Client: The target is arsenate reductase from Paracoccus, with this sequence: MSDYTIWHNPKCSTSRFVLQALRDSGADVTVRDYQAQPPTADELRAALDRLGIAPRELLRRKNTPYDDLGLADPSLSDDALIAAMADHPALIERPVVFGPQGARLCRPKETVFDLLGG

The starting minibinder is: MDYRRELIRIRRRLKRIAKTLDYREFLELEREFWRIVREMPRDSEELRYMLYDLEDDFNKLEDFFKAMMAAMQ

This is the structural model for those sequences.
Amino acid sequence: MSDYTIWHNPKCSTSRFVLQALRDSGADVTVRDYQAQPPTADELRAALDRLGIAPRELLRRKNTPYDDLGLADPSLSDDALIAAMADHPALIERPVVFGPQGARLCRPKETVFDLLGG
Amino acid sequence: MDYRRELIRIRRRLKRIAKTLDYREFLELEREFWRIVREMPRDSEELRYMLYDLEDDFNKLEDFFKAMMAAMQ
């Protein structure tokens, strides 16, 4: 059992900072490359529930199929947005960290320190 | 405050700093950016996307400056 799981993108400086902060704390960290191993729709629902945010708050636009998929349409349901993220994991904002004190989208990166028992 | 205008201005200055490599100007701009991060409401999708994109850009350039300074040691 690890203390934390991070949905990690190694190409992202913010994601790398957060992973390093978790490791520097001495914690066990499971690293999930969420683009290589995409979350299912059910995992995304569970993550959003733990995060306490709406699906639109987890979406990325830059360098993703966001525009091609028409995701700006405000009439799209939460389930449609979740399905899009499951089908196209590049759409998922990162890093997301799950730990014993809850889950956070670590934006800004210093949010990770809230999880480490500031 | 007009946060859209401020984020556009910060992005333009950051692009210039990436060319000039002026570390003092970078630190000044980073302080301005962190103030916006603290103060800006998150209820606009557009502004939130701009904020997160800029955070990535600041962190990338910070990593570059740290690597550059380590190489000079």

Consultant: Every structure and binding effect here is a computer prediction, not a measurement.

Client: What does the binder mutation Lys60Glu do?

Consultant: It is predicted to improve binding greatly. Lys60, on the binder's third helix, only grazes the target's Ser13, whereas glutamate rests against that serine and forms a salt bridge with target Arg16. Removing a positive charge near an arginine probably helps, and the new pairing may add to that. This candidate becomes the working design.

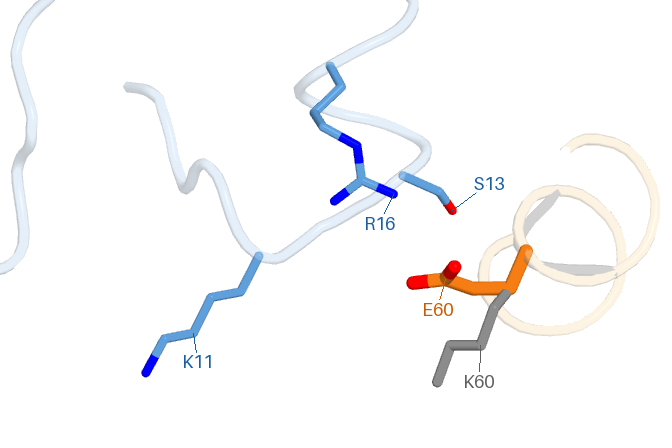
Lys60Glu is shown with the old side chain in gray, the new one in orange, and target Lys11, Ser13 and Arg16 in blue. The close-ups each come from a single predicted structure, whose polar contacts are dashed; some don't hold up in repeat predictions, and the text doesn't count them.

Client: What if Glu45Gln + Asn59Met is added?

Consultant: That pair is predicted to impair binding severely. On the third helix, neutral Gln45 gives up the salt bridge to target Arg56. Met59 lies against the target's Ser13, Phe17 and Lys109, but lacks asparagine's hydrogen bonds to Thr14 and Lys109. Either loss could be responsible, and neither mutation is kept.

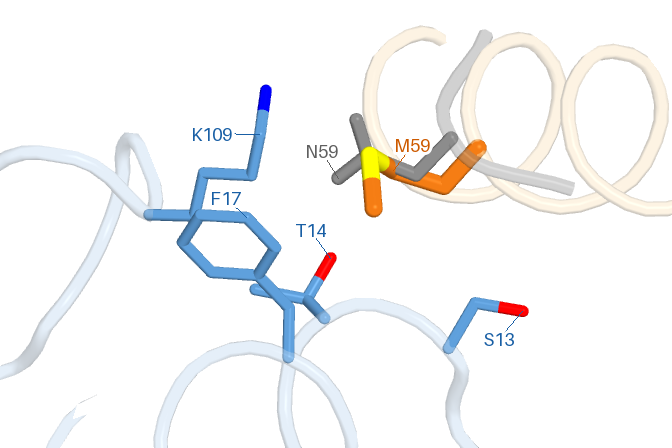
Asn59Met appears with target Ser13, Thr14, Phe17 and Lys109.

Client: How does Arg48Phe + Asn59Phe fare?

Consultant: It too is predicted to impair binding sharply. In the working design, Arg48 on the third helix hydrogen-bonds to the backbone of target Arg56 and leans on Glu57. A phenylalanine side chain can reproduce neither that bond nor those of binder Asn59. This candidate cannot be placed reliably on the target, so its own contacts are unknown.

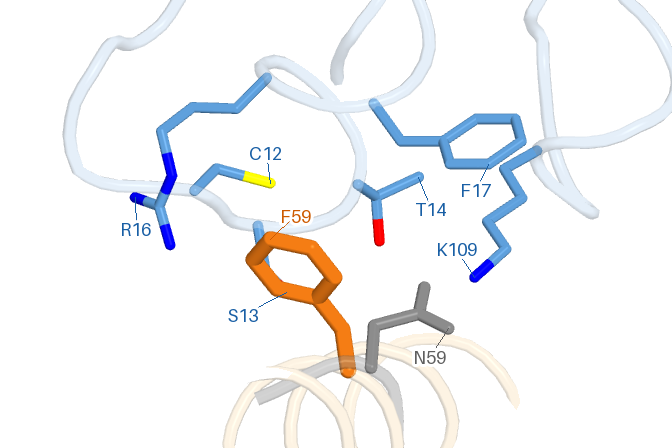
Asn59Phe is laid onto the earlier design's pose, near target Ser13, Thr14, Phe17 and Lys109.

Client: And Glu55Leu + Glu60His?

Consultant: The predicted result is greatly impaired binding. Both third-helix glutamates pair with target arginines, Glu55 with Arg107 and Glu60 with Arg16. No dependable arrangement emerges for the new complex, but stripping two acids from opposite a positively charged surface is a plausible cause. Both glutamates stay.

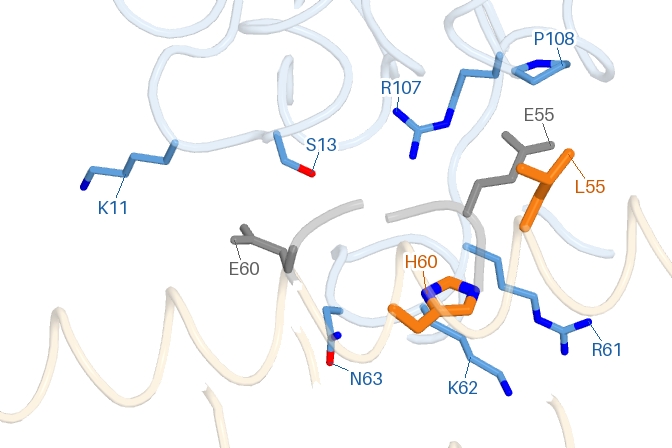
Glu55Leu + Glu60His is shown with target residues including Ser13, Arg107 and Pro108.

Client: What about Asp57Glu?

Consultant: Predicted binding is essentially unchanged. Asp57, on the third helix, hardly reaches target Lys62, and the longer glutamate makes a salt bridge with it. Meanwhile, binder Tyr49 loses its hydrogen bond to target Tyr66. An extra salt bridge need not bring a net gain, and the working design keeps aspartate.

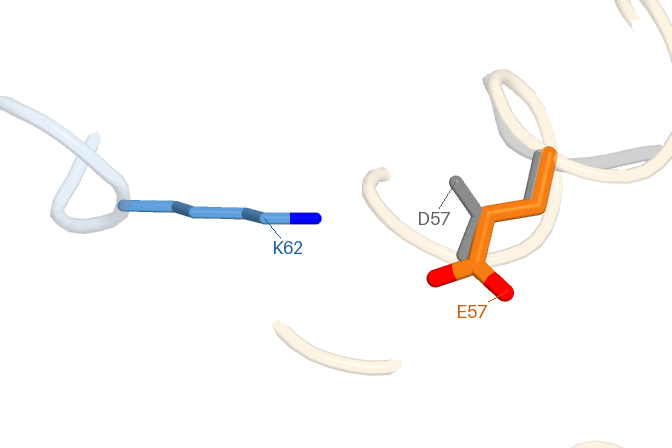
Asp57Glu is drawn beside target Lys62.

Client: What happens with Trp34Tyr + Val37Ala, on the second helix?

Consultant: Together they are predicted to improve binding. Trp34 has no lasting contact with the target, while tyrosine settles against its Pro108 and Lys109, and Ala37 still touches Pro108 as valine does. Binder Arg38 gains a salt bridge to target Glu110, and binder Glu55 a hydrogen bond to the Lys109 backbone. Smaller side chains may let this helix fit more snugly, though neither mutation can be credited alone. Both are carried forward.

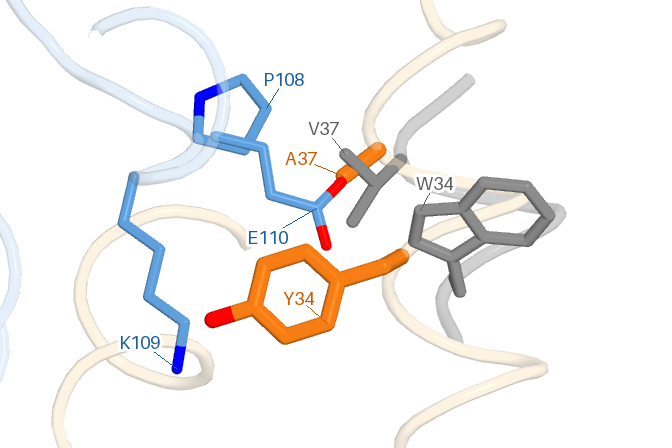
Trp34Tyr + Val37Ala appears with target Pro108, Lys109 and Glu110.

Client: Back on the third helix, what does Tyr52Phe do?

Consultant: Removing that hydroxyl is predicted to impair binding. Either ring sits against the target's Glu93 and Arg107, and the hydrogen bond from the binder's backbone to Arg107 persists. Binder Asp56 even gains a salt bridge with target Arg60, so the contacts do not explain the decline. Tyrosine stays.

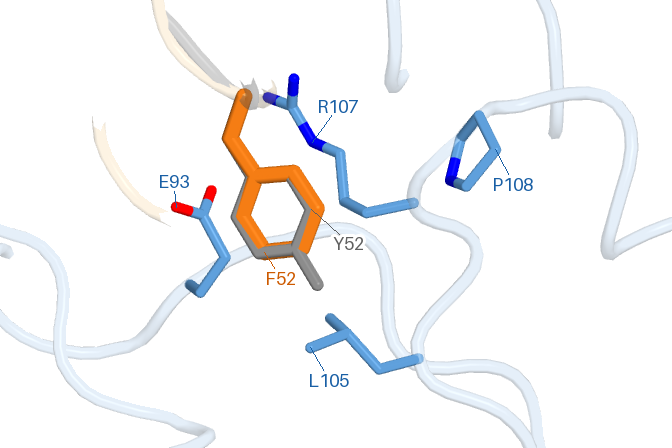
Tyr52Phe is shown among target Glu93, Leu105, Arg107 and Pro108.

Client: How about Asp53Ser + Glu55Met?

Consultant: This candidate is predicted to impair binding greatly and is set aside. Ser53 scarcely meets target Lys62, which the aspartate rests against. Met55 remains beside target Arg107 and Pro108, but loses the salt bridge to Arg107 and the hydrogen bond to the Lys109 backbone. Several second-helix contacts also disappear. Nonpolar contact seems a poor substitute for charge here, although the two effects cannot be separated.

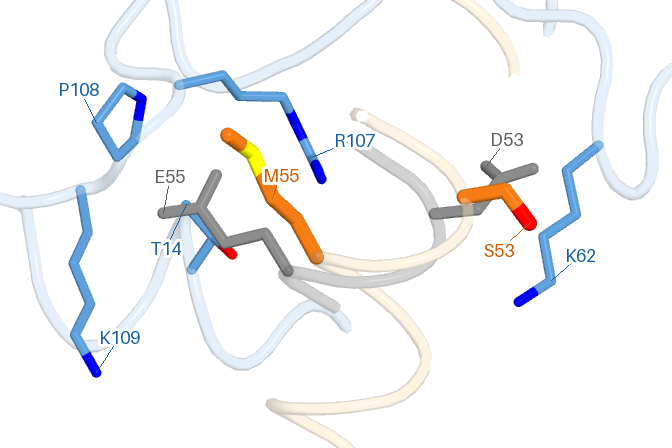
Asp53Ser + Glu55Met is drawn with target Thr14, Lys62, Arg107, Pro108 and Lys109.

Client: What is the outlook for Arg48Trp + Asp56Tyr?

Consultant: Binding is predicted to be severely impaired. Asp56, midway along the third helix, bridges the target's Arg94 and Arg107 and hydrogen-bonds to Thr14. A bulky, neutral tyrosine probably suits that spot badly, and tryptophan may forfeit binder Arg48's bond to the target backbone. With no trustworthy model of this complex, both ideas remain inferences. The working design stands.

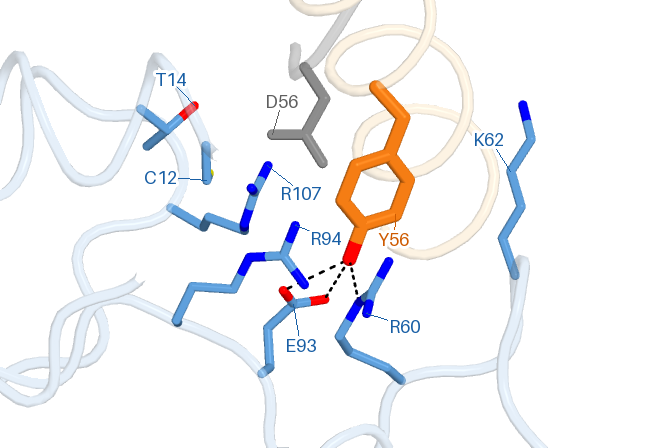
Asp56Tyr appears with target residues including Thr14, Arg60, Arg94 and Arg107.

Client: And Tyr52Glu + Asn59His?

Consultant: These are also predicted to impair binding greatly, so neither is adopted. The binder's placement becomes uncertain. Judging from the working design, glutamate would put a negative charge where the ring meets target Glu93, and histidine might not match asparagine's hydrogen bonds to target Thr14 and Lys109.

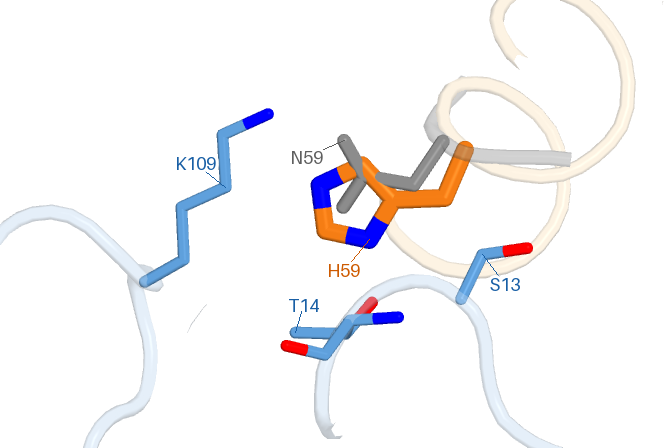
Asn59His is overlaid on the earlier design's pose, with target Ser13, Thr14 and Lys109.

Client: What does Tyr52Arg do by itself?

Consultant: It is predicted to impair binding. Arginine keeps the contacts with target Glu93 and Arg107 and adds a hydrogen bond to the backbone of target Glu57. However, binder Glu45 and Arg48 lose their bonds to target Arg56, and binder Tyr49 no longer rests on target Tyr66. The local gain may come at the neighbours' expense, so Tyr52 remains.

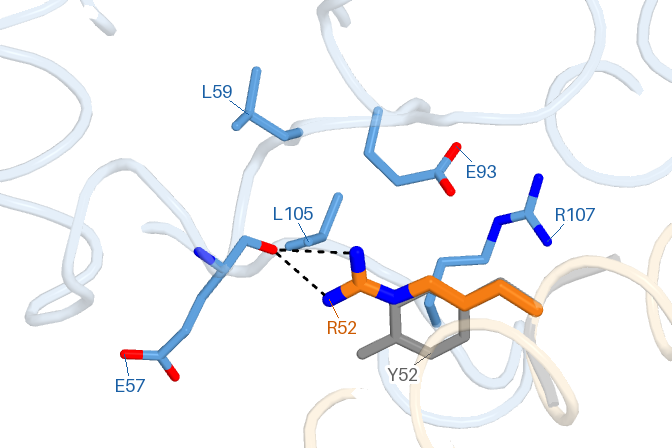
Tyr52Arg is shown with target Glu57, Leu59, Glu93, Leu105 and Arg107.

Client: How does Leu54Ile + Met68Leu compare?

Consultant: Impaired binding is the prediction, and the pair is dropped. Neither third-helix position touches the target consistently, before or after. Elsewhere, binder Arg48 loses its bond to the target backbone, while binder Asp56 gains a salt bridge to target Arg60. A shift in the binder's own packing is possible, but direct contacts offer no explanation.

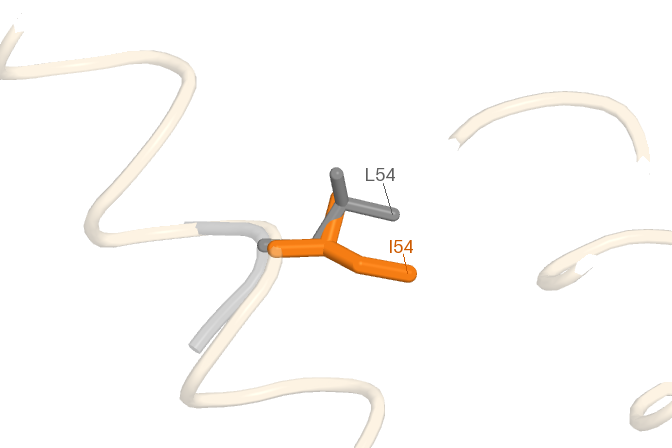
Leu54Ile is shown with no target residue near enough to draw.

Client: What about Arg48Asp + Asp57Asn?

Consultant: That combination is predicted to impair binding heavily. Aspartate would bring a negative charge near target Glu57 and could not donate arginine's hydrogen bond to the Arg56 backbone. Asparagine would remove the salt bridge that binder Asp57 now makes with target Lys62. These are inferences, since the candidate has no reliably modelled position, and it is not kept.

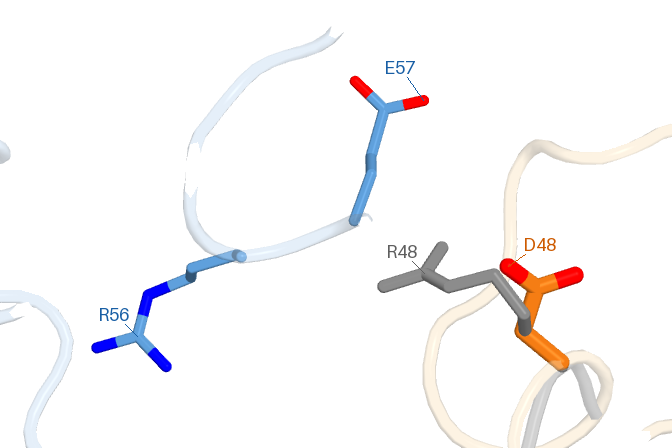
Arg48Asp is placed on the earlier design's pose, beside target Arg56 and Glu57.

Client: And Arg42Lys + Asn59Tyr?

Consultant: Again, the mutations are predicted to impair binding greatly. Binder Arg42, in a loop, only brushes target Arg107 and Pro108, whereas Asn59 nestles against the target's Ser13, Thr14 and Lys109. Crowding by tyrosine is a reasonable suspicion, but the new complex is too uncertain to show it, and lysine may contribute. Nothing is carried forward.

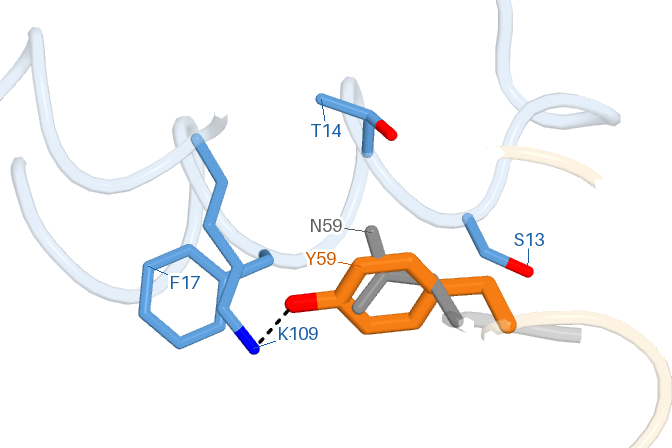
Asn59Tyr is drawn with target Ser13, Thr14, Phe17 and Lys109.

Client: What comes of Ile8Lys + Tyr49Phe?

Consultant: This pair is predicted to improve binding. Position 8, on the first helix, has no stable target contact with either side chain. Phe49 gives up the hydrogen bond to target Tyr66, but still lies against Arg61 and Tyr66 and now meets Arg60 too. The backbones of binder Asp56 and Glu60 also gain hydrogen bonds to target Ser13. The ring may fit better without its hydroxyl, though an indirect effect of Lys8 cannot be excluded. Both join the working design.

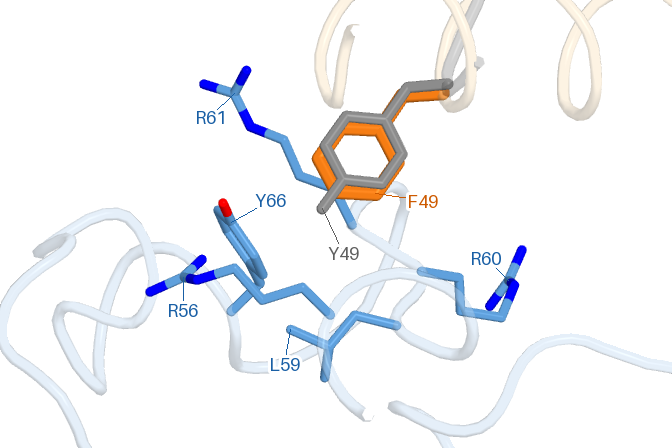
Tyr49Phe appears among target Arg56, Leu59, Arg60, Arg61 and Tyr66.

Client: What if that position changes again, with Phe49Glu?

Consultant: Glutamate there is predicted to impair binding. It keeps contact with target Arg61 but loses Arg60 and Tyr66, and the backbone bonds to target Ser13 disappear. Despite its arginines, this patch seems to prefer a broad ring to a complementary charge. Phe49 stays.

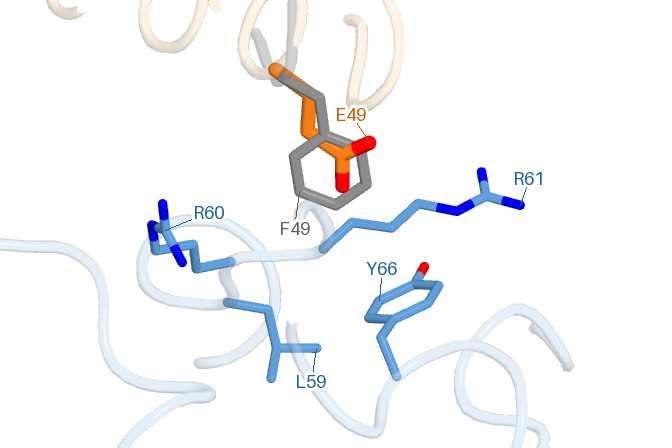
Phe49Glu is shown with target Leu59, Arg60, Arg61 and Tyr66.

Client: How does Arg48His + Glu55Asp do?

Consultant: It is predicted to impair binding by a wide margin. His48 loses the bond to the backbone of target Arg56 and makes only glancing contact. Asp55 still pairs with target Arg107, but no longer bonds to the Lys109 backbone, and the salt bridge from binder Arg38 to target Glu110 is lost. Reach may matter at either position, and the working design keeps both longer side chains.

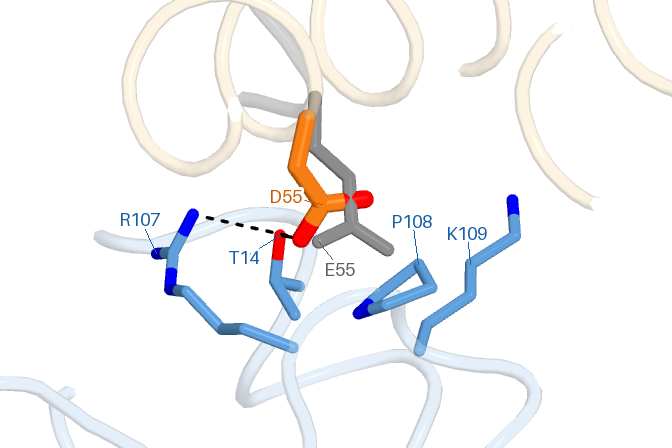
Glu55Asp is drawn with target Thr14, Arg107, Pro108 and Lys109.

Client: What about Tyr52Gln + Asn59Gly?

Consultant: Predicted binding stays about level. Gln52 hydrogen-bonds to the target's Glu93 and Leu59 backbone while retaining its own backbone bond to Arg107. Gly59 loses the bonds to target Thr14 and Lys109. Gains at one site may offset losses at the other, or asparagine's bonds may matter less than avoiding bulk. The working design is unchanged.

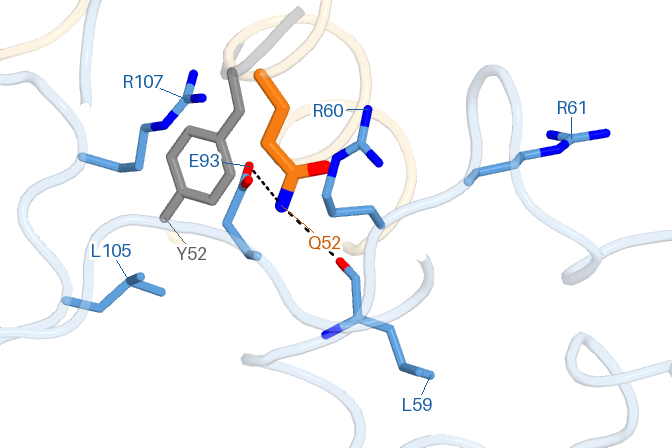
Tyr52Gln appears with target residues including Leu59, Glu93 and Arg107.

Client: And Glu60Asn?

Consultant: No appreciable change in binding is predicted, so Glu60 stays. In the current working design, its only steady contact is a backbone hydrogen bond to target Ser13. Asparagine keeps this and adds a side-chain bond to the same serine. That suggests Lys60Glu helps more by removing lysine than by supplying a negative charge.

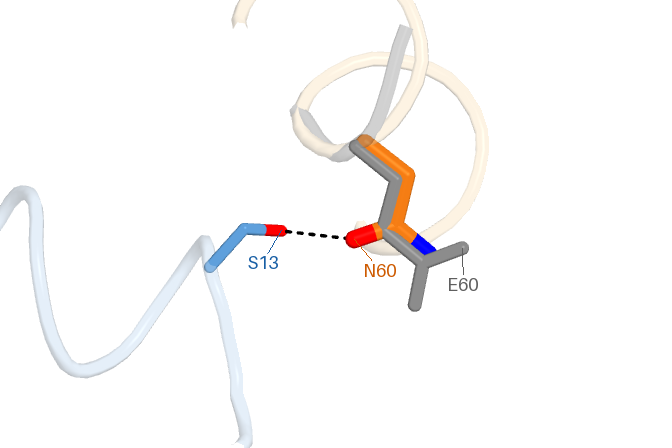
Glu60Asn is shown beside target Ser13.

Client: Which design is best overall?

Consultant: The one carrying Ile8Lys + Trp34Tyr + Val37Ala + Tyr49Phe + Lys60Glu, which together are predicted to improve binding greatly over the start, with a confidently modelled interface. Its sequence is: MDYRRELKRIRRRLKRIAKTLDYREFLELEREFYRIAREMPRDSEELRFMLYDLEDDFNELEDFFKAMMAAMQ

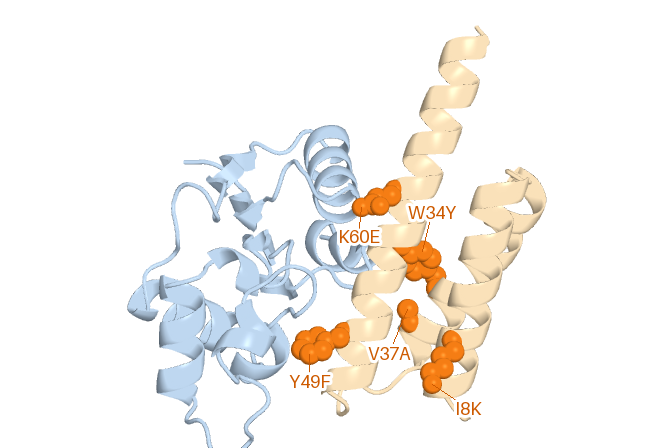
The whole final complex shows the target in pale blue and the binder in pale orange, with side chains that differ from the start as orange spheres.

Client: So what does this target want from a binder?

Consultant: The predictions favor an acid-rich third helix facing the target's arginines and lysines. At its centre, binder Glu55 and Asp56 pair with target Arg107, and Asp56 also with Arg94. Further out, binder Glu45, Glu62 and Asp63 meet target Arg56, Lys109 and Arg16, respectively.

Shape counts as well. On the binder, the predictions favor a long hydrogen-bond donor in Arg48, an aromatic ring at 49, tyrosine over phenylalanine or arginine at 52, and a compact residue such as asparagine at 59. On the second helix, they favor Tyr34 with Ala37 against target Pro108.

They disfavor lysine at binder position 60, where glutamate and asparagine both serve, and glutamate at 49. They also argue against bulk at 56 or 59, shortening or neutralizing Glu55, and replacing Arg48, although those warnings all rest on paired mutations.